# Side-chain replacements in a minibinder against a DUF4087 protein

The starting design is a helical minibinder of 77 residues that lays its third helix across a DUF4087 domain-containing protein from Alphaproteobacteria. Every structure here, and every gain, loss or tie in binding, is computed rather than measured.

Target sequence: MRRIALAVLFAAQACAGAALAETRCGWVVNPTPGNWWLTDSKGEWIMMTQGVDRDPGMDRIPDTAGRNWVETNSGGHGYGCGCMGGAYDAKTKMVTKIASFAWKPLSACRKDKGLKAPE

Starting binder: QKFTIMDFKDLFERYKKGELTDDEMEAEKVKQKELIQKAPLVERIKQYKEAAKAVQKVLSDPKATPEQKSVASKFWQ

Folding the sequences together gives this model.
């Protein structure tokens, strides 16, 4: 007595890993023109650098933190505290998309023992 | 191919230490930027980010002298 084998076709769908939007909060650093990164408890996440034709959506970052900005260089360059929602690539440490952004009081980052202030 | 004498951050560190004149630093910046532009995207980003971070450390250091801050600002011009 022979059983009929049902060939179940498993389409192993390689789900292209949709980078889930996640929010990271920390020091947002812009020390020189065109160079931006966010420093959180996991490290430094590169938003933009000069010399590269890439923009993760920097227009979502409001012009100023106002009183919540430490100016370290001419032209308004320095750092502030922010929360940024978007796509973060752990392999390259790059921010690939900015979906949302909010500046926070400097004290929010200074109180966080998991954060190193920019030097 | 690793033909470069130094990376972009190392150039800043040498200039900061007074090992290069301004003219030598500018000539080397041009060479290093040309080499960086031949590298893959992720490597180009790393080169510029590491140098910007080194410059930022000087600019934000309360113990840095006005001369040291001038060096860092001049490098990034």
């Amino acid at each position: 007595m022979r059983r009929i084998a049902l060939a179940v076709l498993f389409a192993a769908q390689a789900c292209a890993g949709a980078a889930l939007a996640e929010t990271r909060c920390g020091w947002v650093v812009n020390p020189t023109p065109g160079n931006w990164w966010l420093t959180d408890s996991k490290g430094e996440w590169i938003m933009m650098t000069q010399g590269v034709d890439r923009d993760p959506g920097m227009d979502r970052i409001p012009d100023t933190a106002g009183r919540n900005w430490v100016e370290t260089n001419s032209g308004g360059h320095g750092y502030g505290c922010g929360c940024m929602g978007g796509a973060y690539d752990a392999k390259t440490k790059m921010v690939t998309k900015i979906a949302s952004f909010a500046w926070k009081p400097l004290s929010a980052c200074r109180k966080d023992k998991g954060l190193k202030a920019p030097e | 191919q690793k033909f470069t004498i130094m990376d972009f951050k190392d150039l800043f560190e040498r200039y900061k230490k007074g090992e290069l004149t301004d003219d030598e630093m500018e000539a080397e910046k041009v060479k290093q930027k040309e080499l960086i532009q031949k590298a893959p995207l992720v490597e180009r980003i790393k080169q510029y980010k590491e140098a910007a971070k080194a410059v930022q450390k000087v600019l934000s250091d309360p113990k840095a002298t006005p001369e040291q801050k001038s060096v860092a600002s001049k490098f990034w011009q």

Residues belong to the binder unless marked as the target's. Early in helix 3, Leu41, Val42 and Ile45 cover a patch formed by target Ile46, Val52, Thr92 and Met94. Tyr48 lies along the target's Gln50–Gly51 loop, and Ala52 faces target Asn35 and Trp37. Lys49 and Lys53 rest on that tryptophan and form salt bridges with target Glu44. Farther along, Gln56, Leu59 and Ser60 meet target loops, while Trp76 hydrogen-bonds to target Thr32 and Gln50. Each variant is compared with the baseline, the best design so far.

## Asparagine in place of Tyr48, isoleucine in place of Ala52

Against the target, these replacements make for a worse predicted binder. No reliable pose emerges. Losing the ring, crowding target Trp37 with a branched side chain, or both could be responsible.

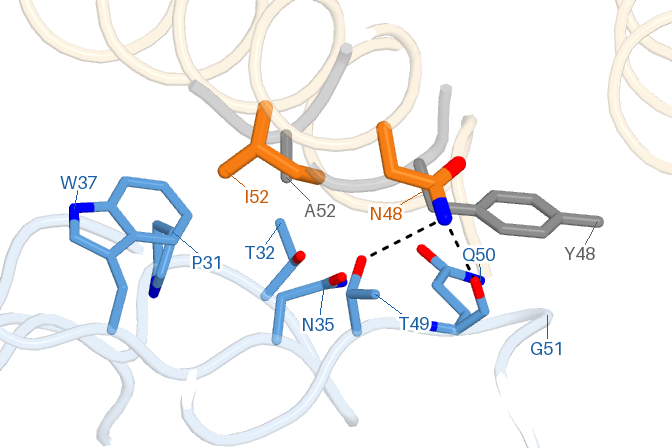
Asn48 and Ile52 near target Asn35, Trp37 and Gln50, with old side chains gray, new ones orange and target residues blue. The close-ups each come from a single predicted structure, whose polar contacts are dashed; some don't hold up in repeat predictions, and the text doesn't count them.

## Tyrosine in place of Ile45, serine in place of Ala52, tyrosine in place of Lys53, asparagine in place of Ser60

Under these replacements, predicted binding is far worse. The binder's placement is uncertain, though removing Lys53 necessarily forfeits its salt bridge with target Glu44.

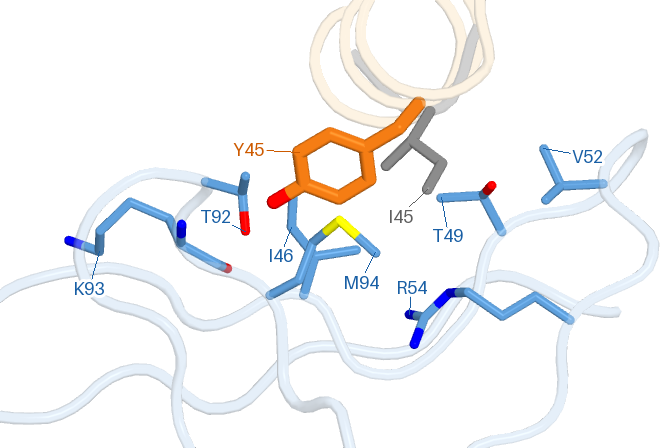
Tyrosine in place of Ile45, overlaid on the earlier pose near target Ile46, Val52 and Met94.

## Glycine in place of Gln37, isoleucine in place of Gln56

The computed effect on binding is negative. In the baseline, Gln37 hydrogen-bonds to the backbone of target Gly51, and Gln56 touches target Pro31. The variant has no dependable pose, but glycine cannot supply that side-chain bond and may loosen helix 2.

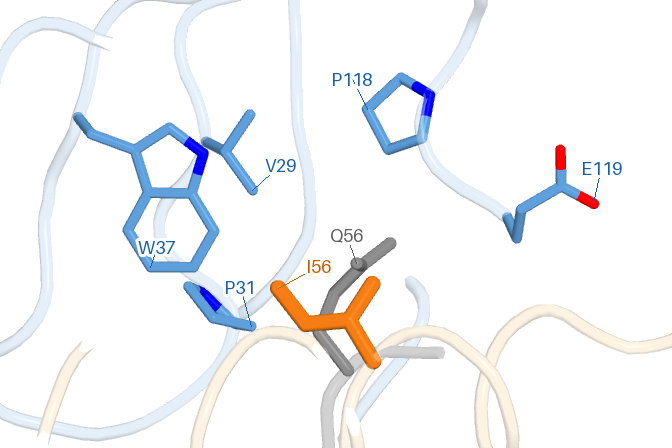
Isoleucine in place of Gln56, near target Pro31 and Trp37.

## Histidine in place of Lys46, phenylalanine in place of Tyr48

This pair registers as strongly favorable for predicted binding. Where Lys46 has no lasting contact, His46 lies against target Ile46 and hydrogen-bonds to the backbone of target Thr92. Phe48 keeps a ring on the loop, touching target Thr49, Gly51 and Val52. The histidine plausibly adds an anchor, though its share is not isolated. Both replacements enter the baseline.

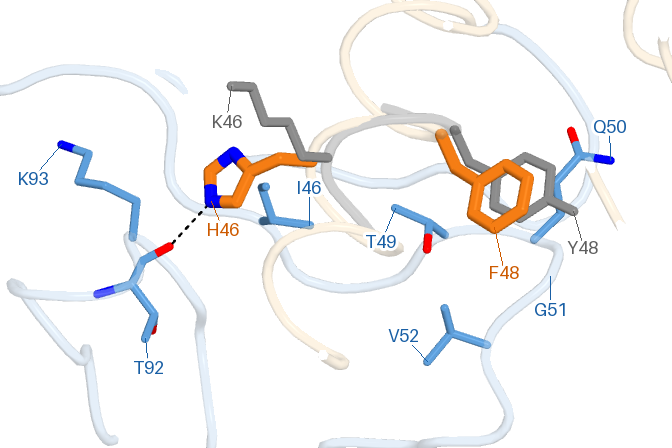
His46 and Phe48 with target Ile46, Thr92 and the Thr49–Val52 loop.

## Isoleucine in place of Gln56, threonine in place of Trp76

The binder bearing these replacements is expected to stick far worse than the baseline. Ile56 still reaches target Pro31, but Thr76 touches target Thr32 and gives up the hydrogen bond to target Gln50. His46 also loses its contacts, suggesting a disturbance along the whole interface.

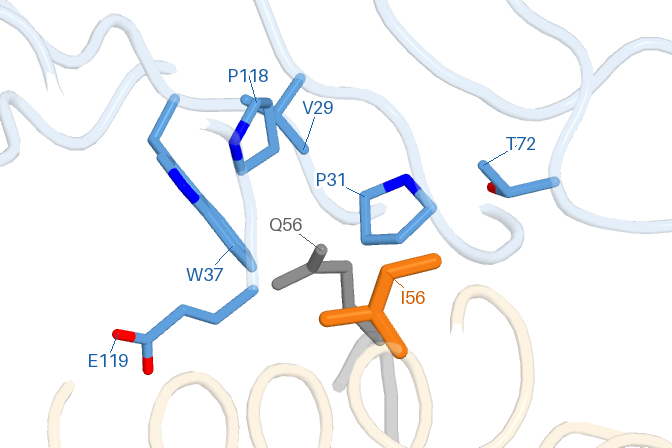
Isoleucine in place of Gln56, near target Pro31, Thr72 and Glu119.

## Isoleucine in place of Val58, threonine in place of Asp61

According to the prediction, this variant binds about as well as the baseline. Neither position holds a steady target contact before or after, and neither replacement is kept.

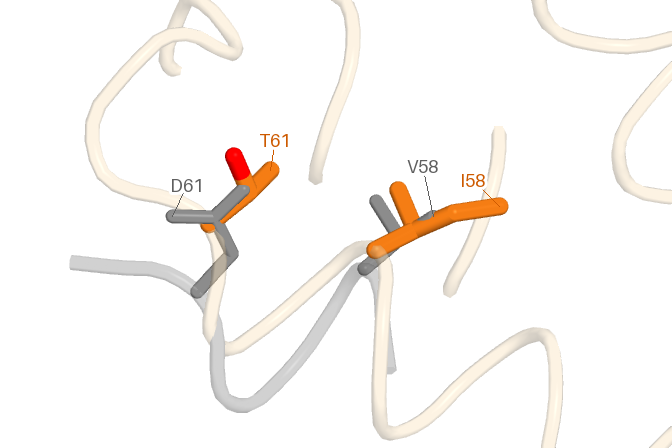
Ile58 and Thr61, with no target residue near enough to draw.

## Asparagine in place of Gln56

This single replacement makes for a better predicted binder and joins the baseline. The shorter amide keeps target Pro31 and trades target Pro118 for Trp37, while Leu59 also reaches target Pro31. One less methylene may let the helix sit more snugly.

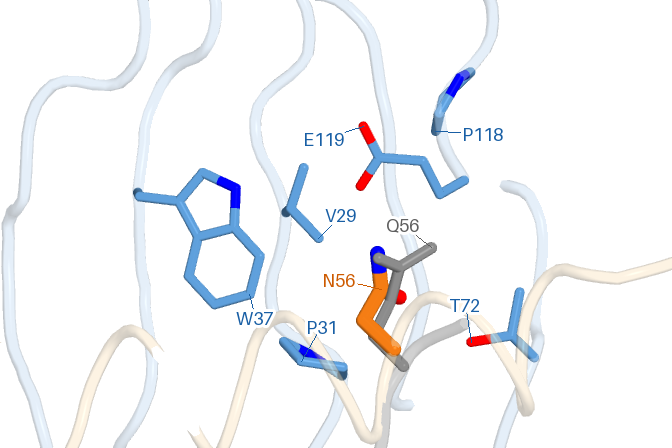
Asparagine in place of Gln56, near target Pro31, Trp37 and Pro118.

## Arginine in place of Lys57, aspartate in place of Ser73

With this pair, modelled binding is far worse. Ser73 only grazes target Asn73, and neither new residue engages the target. The damage may be indirect, since Asn56, Leu59 and Ser60 lose their respective contacts with target Trp37, Pro31 and Glu119.

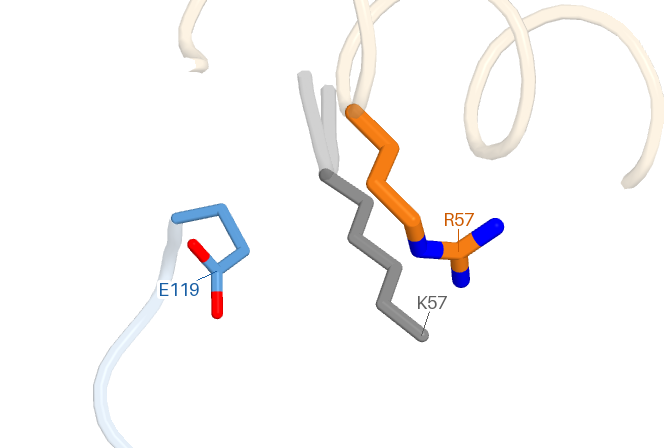
Arginine in place of Lys57, with target Glu119.

## Lysine in place of Ala52, asparagine in place of Trp76

The predicted effect on binding is sharply negative, and the pose is unresolved. Lysine may not fit where alanine meets target Asn35 and Trp37, and asparagine offers target Gln50 much less surface than tryptophan does.

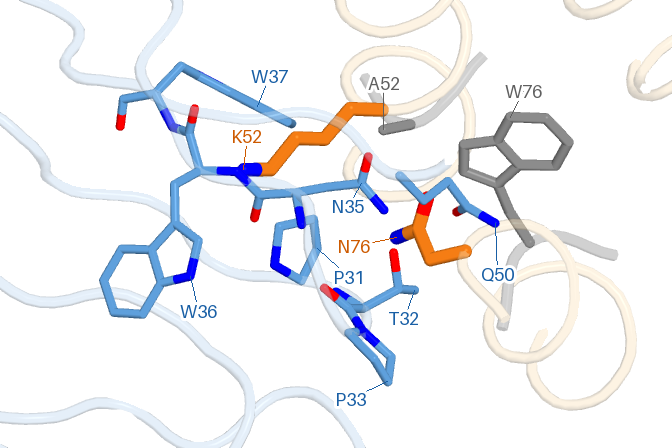
Lys52 and Asn76, overlaid on the earlier pose near target Asn35, Trp37 and Gln50.

## Tyrosine in place of Val42, glutamine in place of Ile45

These replacements come out as highly unfavorable for computed binding. Tyr42 stays on target Thr92. Gln45 gains a hydrogen bond to target Thr49 but leaves target Met94, and His46 loses its hold. A polar amide may be a poor substitute on this largely hydrophobic patch.

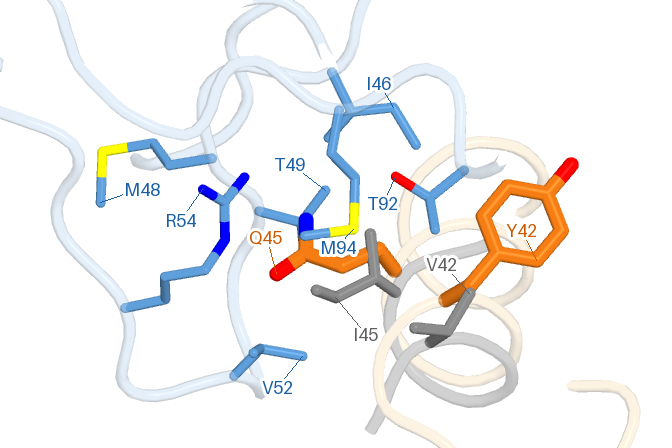
Tyr42 and Gln45 with target Thr49, Thr92 and Met94.

## Serine in place of His46, histidine in place of Phe48, phenylalanine in place of Ala52, asparagine in place of Asp61

This variant is predicted to hold the target far more weakly than the baseline. It changes the residues facing target Thr92, Gly51 and Trp37 all at once, and without a trustworthy pose the cause remains open.

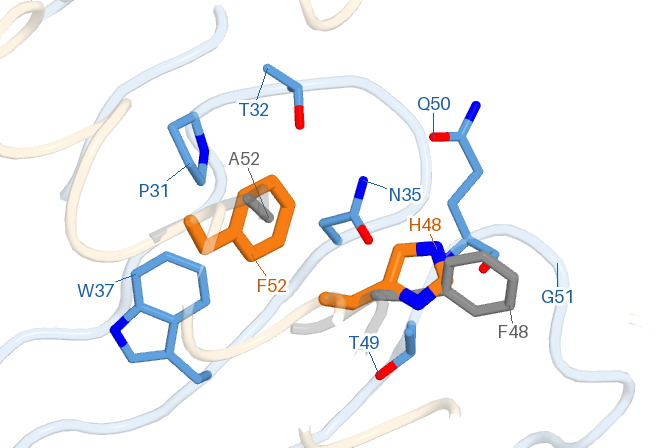
His48 and Phe52 near target Asn35, Trp37 and Gln50.

## Arginine in place of Val42

In the prediction, the Arg42 variant binds far worse than the baseline. Valine sits against target Thr92, whereas arginine leaves the binder with no clear placement. This edge of the patch probably accommodates a long, charged side chain poorly.

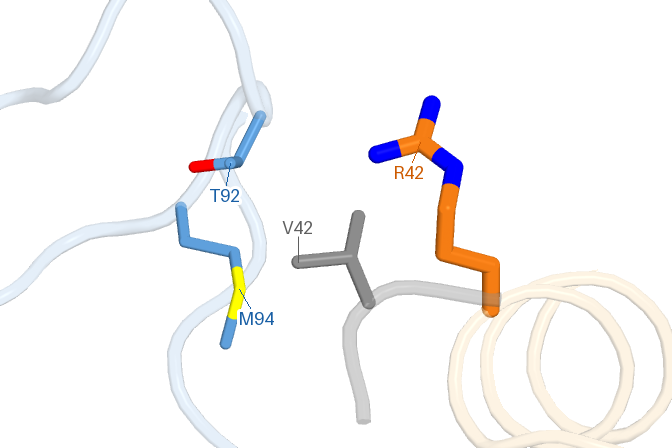
Arginine in place of Val42, near target Thr92 and Met94.

## Arginine in place of Lys49, leucine in place of Ser60

Together these make for a better modelled binder, and both carry forward. Arg49 preserves the salt bridge with target Glu44, while Leu60 keeps target Glu119 and adds target Tyr79. Glu50 also no longer sits close to target Glu44, so added nonpolar contact and reduced repulsion may both contribute.

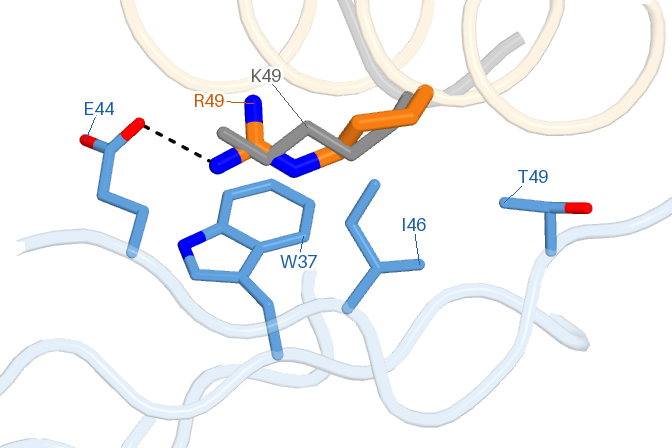
Arginine in place of Lys49, with target Trp37, Glu44 and Ile46.

## Glutamate in place of Leu41, lysine in place of Arg44, tyrosine in place of Phe48, lysine in place of Arg49

Under these replacements, predicted binding is better, and the variant becomes the baseline. Glu41 and Lys44 settle against target Val52, which their predecessors only brush, and Val42 gains target Met94. Positions 48 and 49 regain their starting residues, retaining loop contact and the salt bridge. Closer seating of the start of helix 3 may explain the gain.

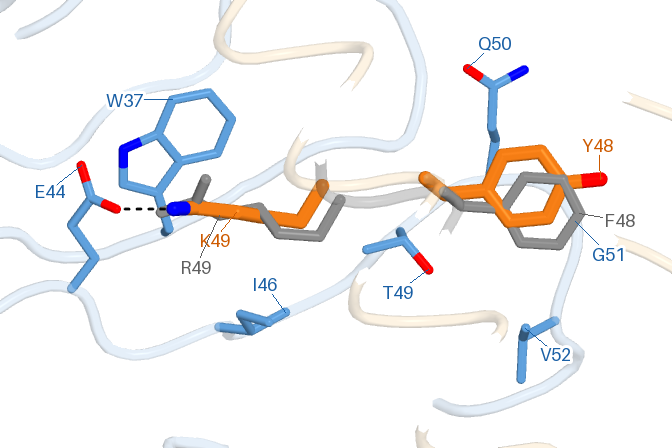
Tyr48 and Lys49 with target Trp37, Glu44 and the Thr49–Val52 loop.

## Leucine in place of Tyr48, asparagine in place of Ser73

The effect on modelled binding is strongly negative. Leu48 keeps target Thr49 but loses target Gln50 and Gly51, suggesting that a flat ring covers this loop better. A new hydrogen bond from binder Asn73 to target Asn73 does not rescue the variant.

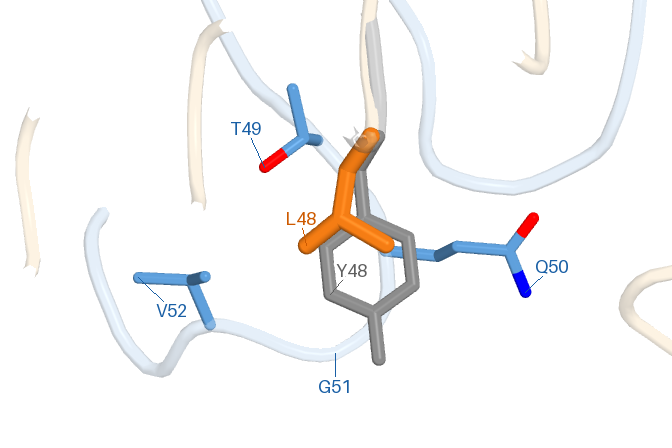
Leucine in place of Tyr48, beside target Thr49, Gln50 and Gly51.

## Aspartate in place of Glu41, aspartate in place of Ser73

This pair is unfavorable for predicted binding. Asp41 still touches target Val52, and Asp73 hydrogen-bonds to target Ser74. The cost may lie elsewhere, as Val42 leaves target Met94 and Trp76 loses its backbone hydrogen bond to target Gln50.

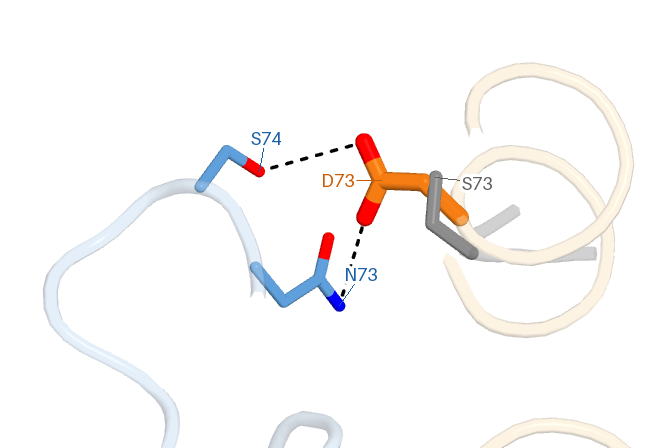
Aspartate in place of Ser73, with target Asn73 and Ser74.

## Isoleucine in place of Gln37, glutamate in place of Val42, glutamine in place of Lys49, isoleucine in place of Lys53

The binder carrying this set is expected to stick far worse than the baseline. Positions 49 and 53 lose target Trp37 and their salt bridges with target Glu44, position 42 disengages, and the pose shifts. The lysines probably help hold the helix in register.

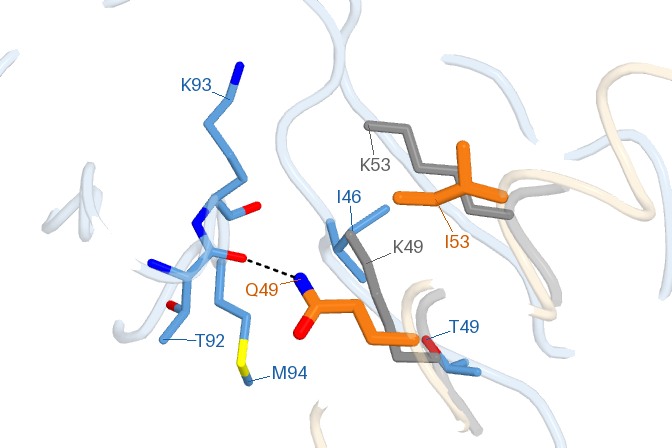
Gln49 and Ile53 near target Ile46 and Met94, with the old binder overlaid on the new pose.

## Aspartate in place of His46, histidine in place of Ser73

By the prediction, this variant binds far worse than the baseline. His73 gains a hydrogen bond to target Asn73, but Asp46 makes none of the contacts of His46, and Val42 lets go of target Thr92 and Met94. This fits an anchoring role for His46.

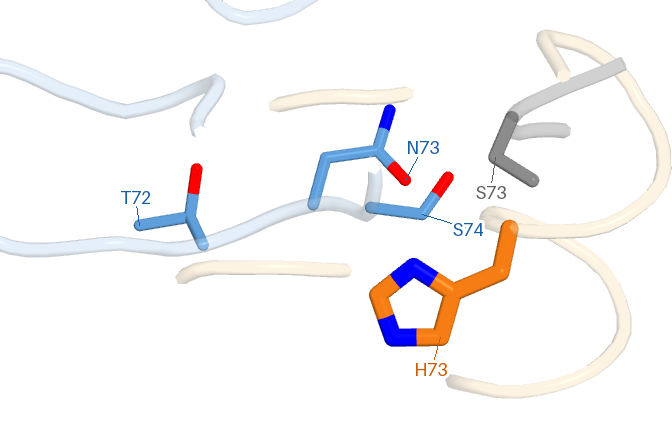
Histidine in place of Ser73, with target Thr72, Asn73 and Ser74.

## Asparagine in place of Val55, glutamate in place of Leu59

These replacements make for a much worse predicted binder. Position 55 still only skims the target and position 59 stays on target Asn73, so the contacts do not explain the drop.

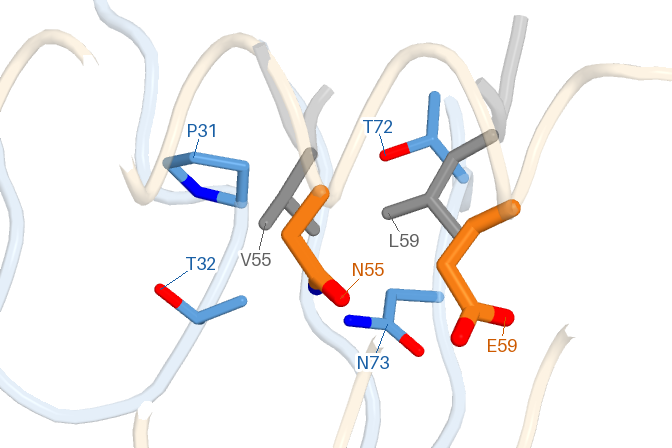
Asn55 and Glu59 near target Thr32 and Asn73.

## The resulting design and what the target favors

The best design overall is: QKFTIMDFKDLFERYKKGELTDDEMEAEKVKQKELIQKAPEVEKIHQYKEAAKAVNKVLLDPKATPEQKSVASKFWQ

It differs from the start by Glu41, Lys44, His46, Asn56 and Leu60. Its predicted binding is far better, and its interface is modelled with confidence.

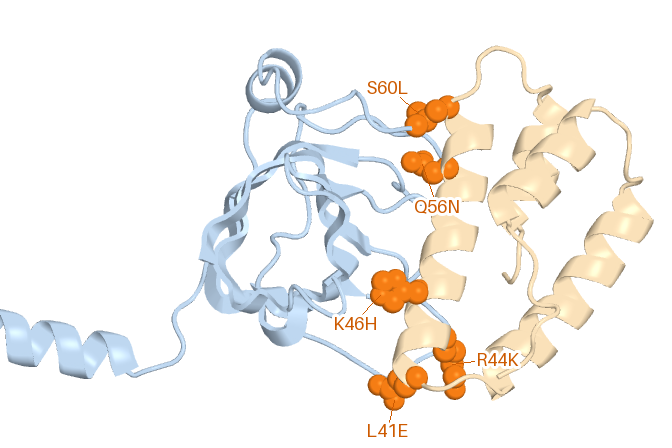
The final complex, target pale blue and binder pale orange, with side chains that differ from the start as orange spheres.

The predictions favor an interface carried by helix 3. Compact hydrophobic residues at 42 and 45 cover the patch around target Met94, His46 bonds to the backbone of target Thr92, and Glu41 and Lys44 lean on target Val52. The middle of the helix suits tyrosine or phenylalanine at 48, alanine at 52 against target Trp37, and positive charges at 49 and 53 facing target Glu44. Beyond these, the preference is for asparagine at 56, the only gain traced to a single replacement, with leucines at 59 and 60 and Trp76 beside target Gln50.

The predictions argue against arginine at 42. Less directly, because these replacements come in combinations, they also discourage glutamine at 45, anything larger than alanine at 52, replacing Ser73, and giving up His46, the six-membered ring at 48 or the salt bridges. A new hydrogen bond repeatedly fails to improve predicted binding when established contacts are lost alongside it.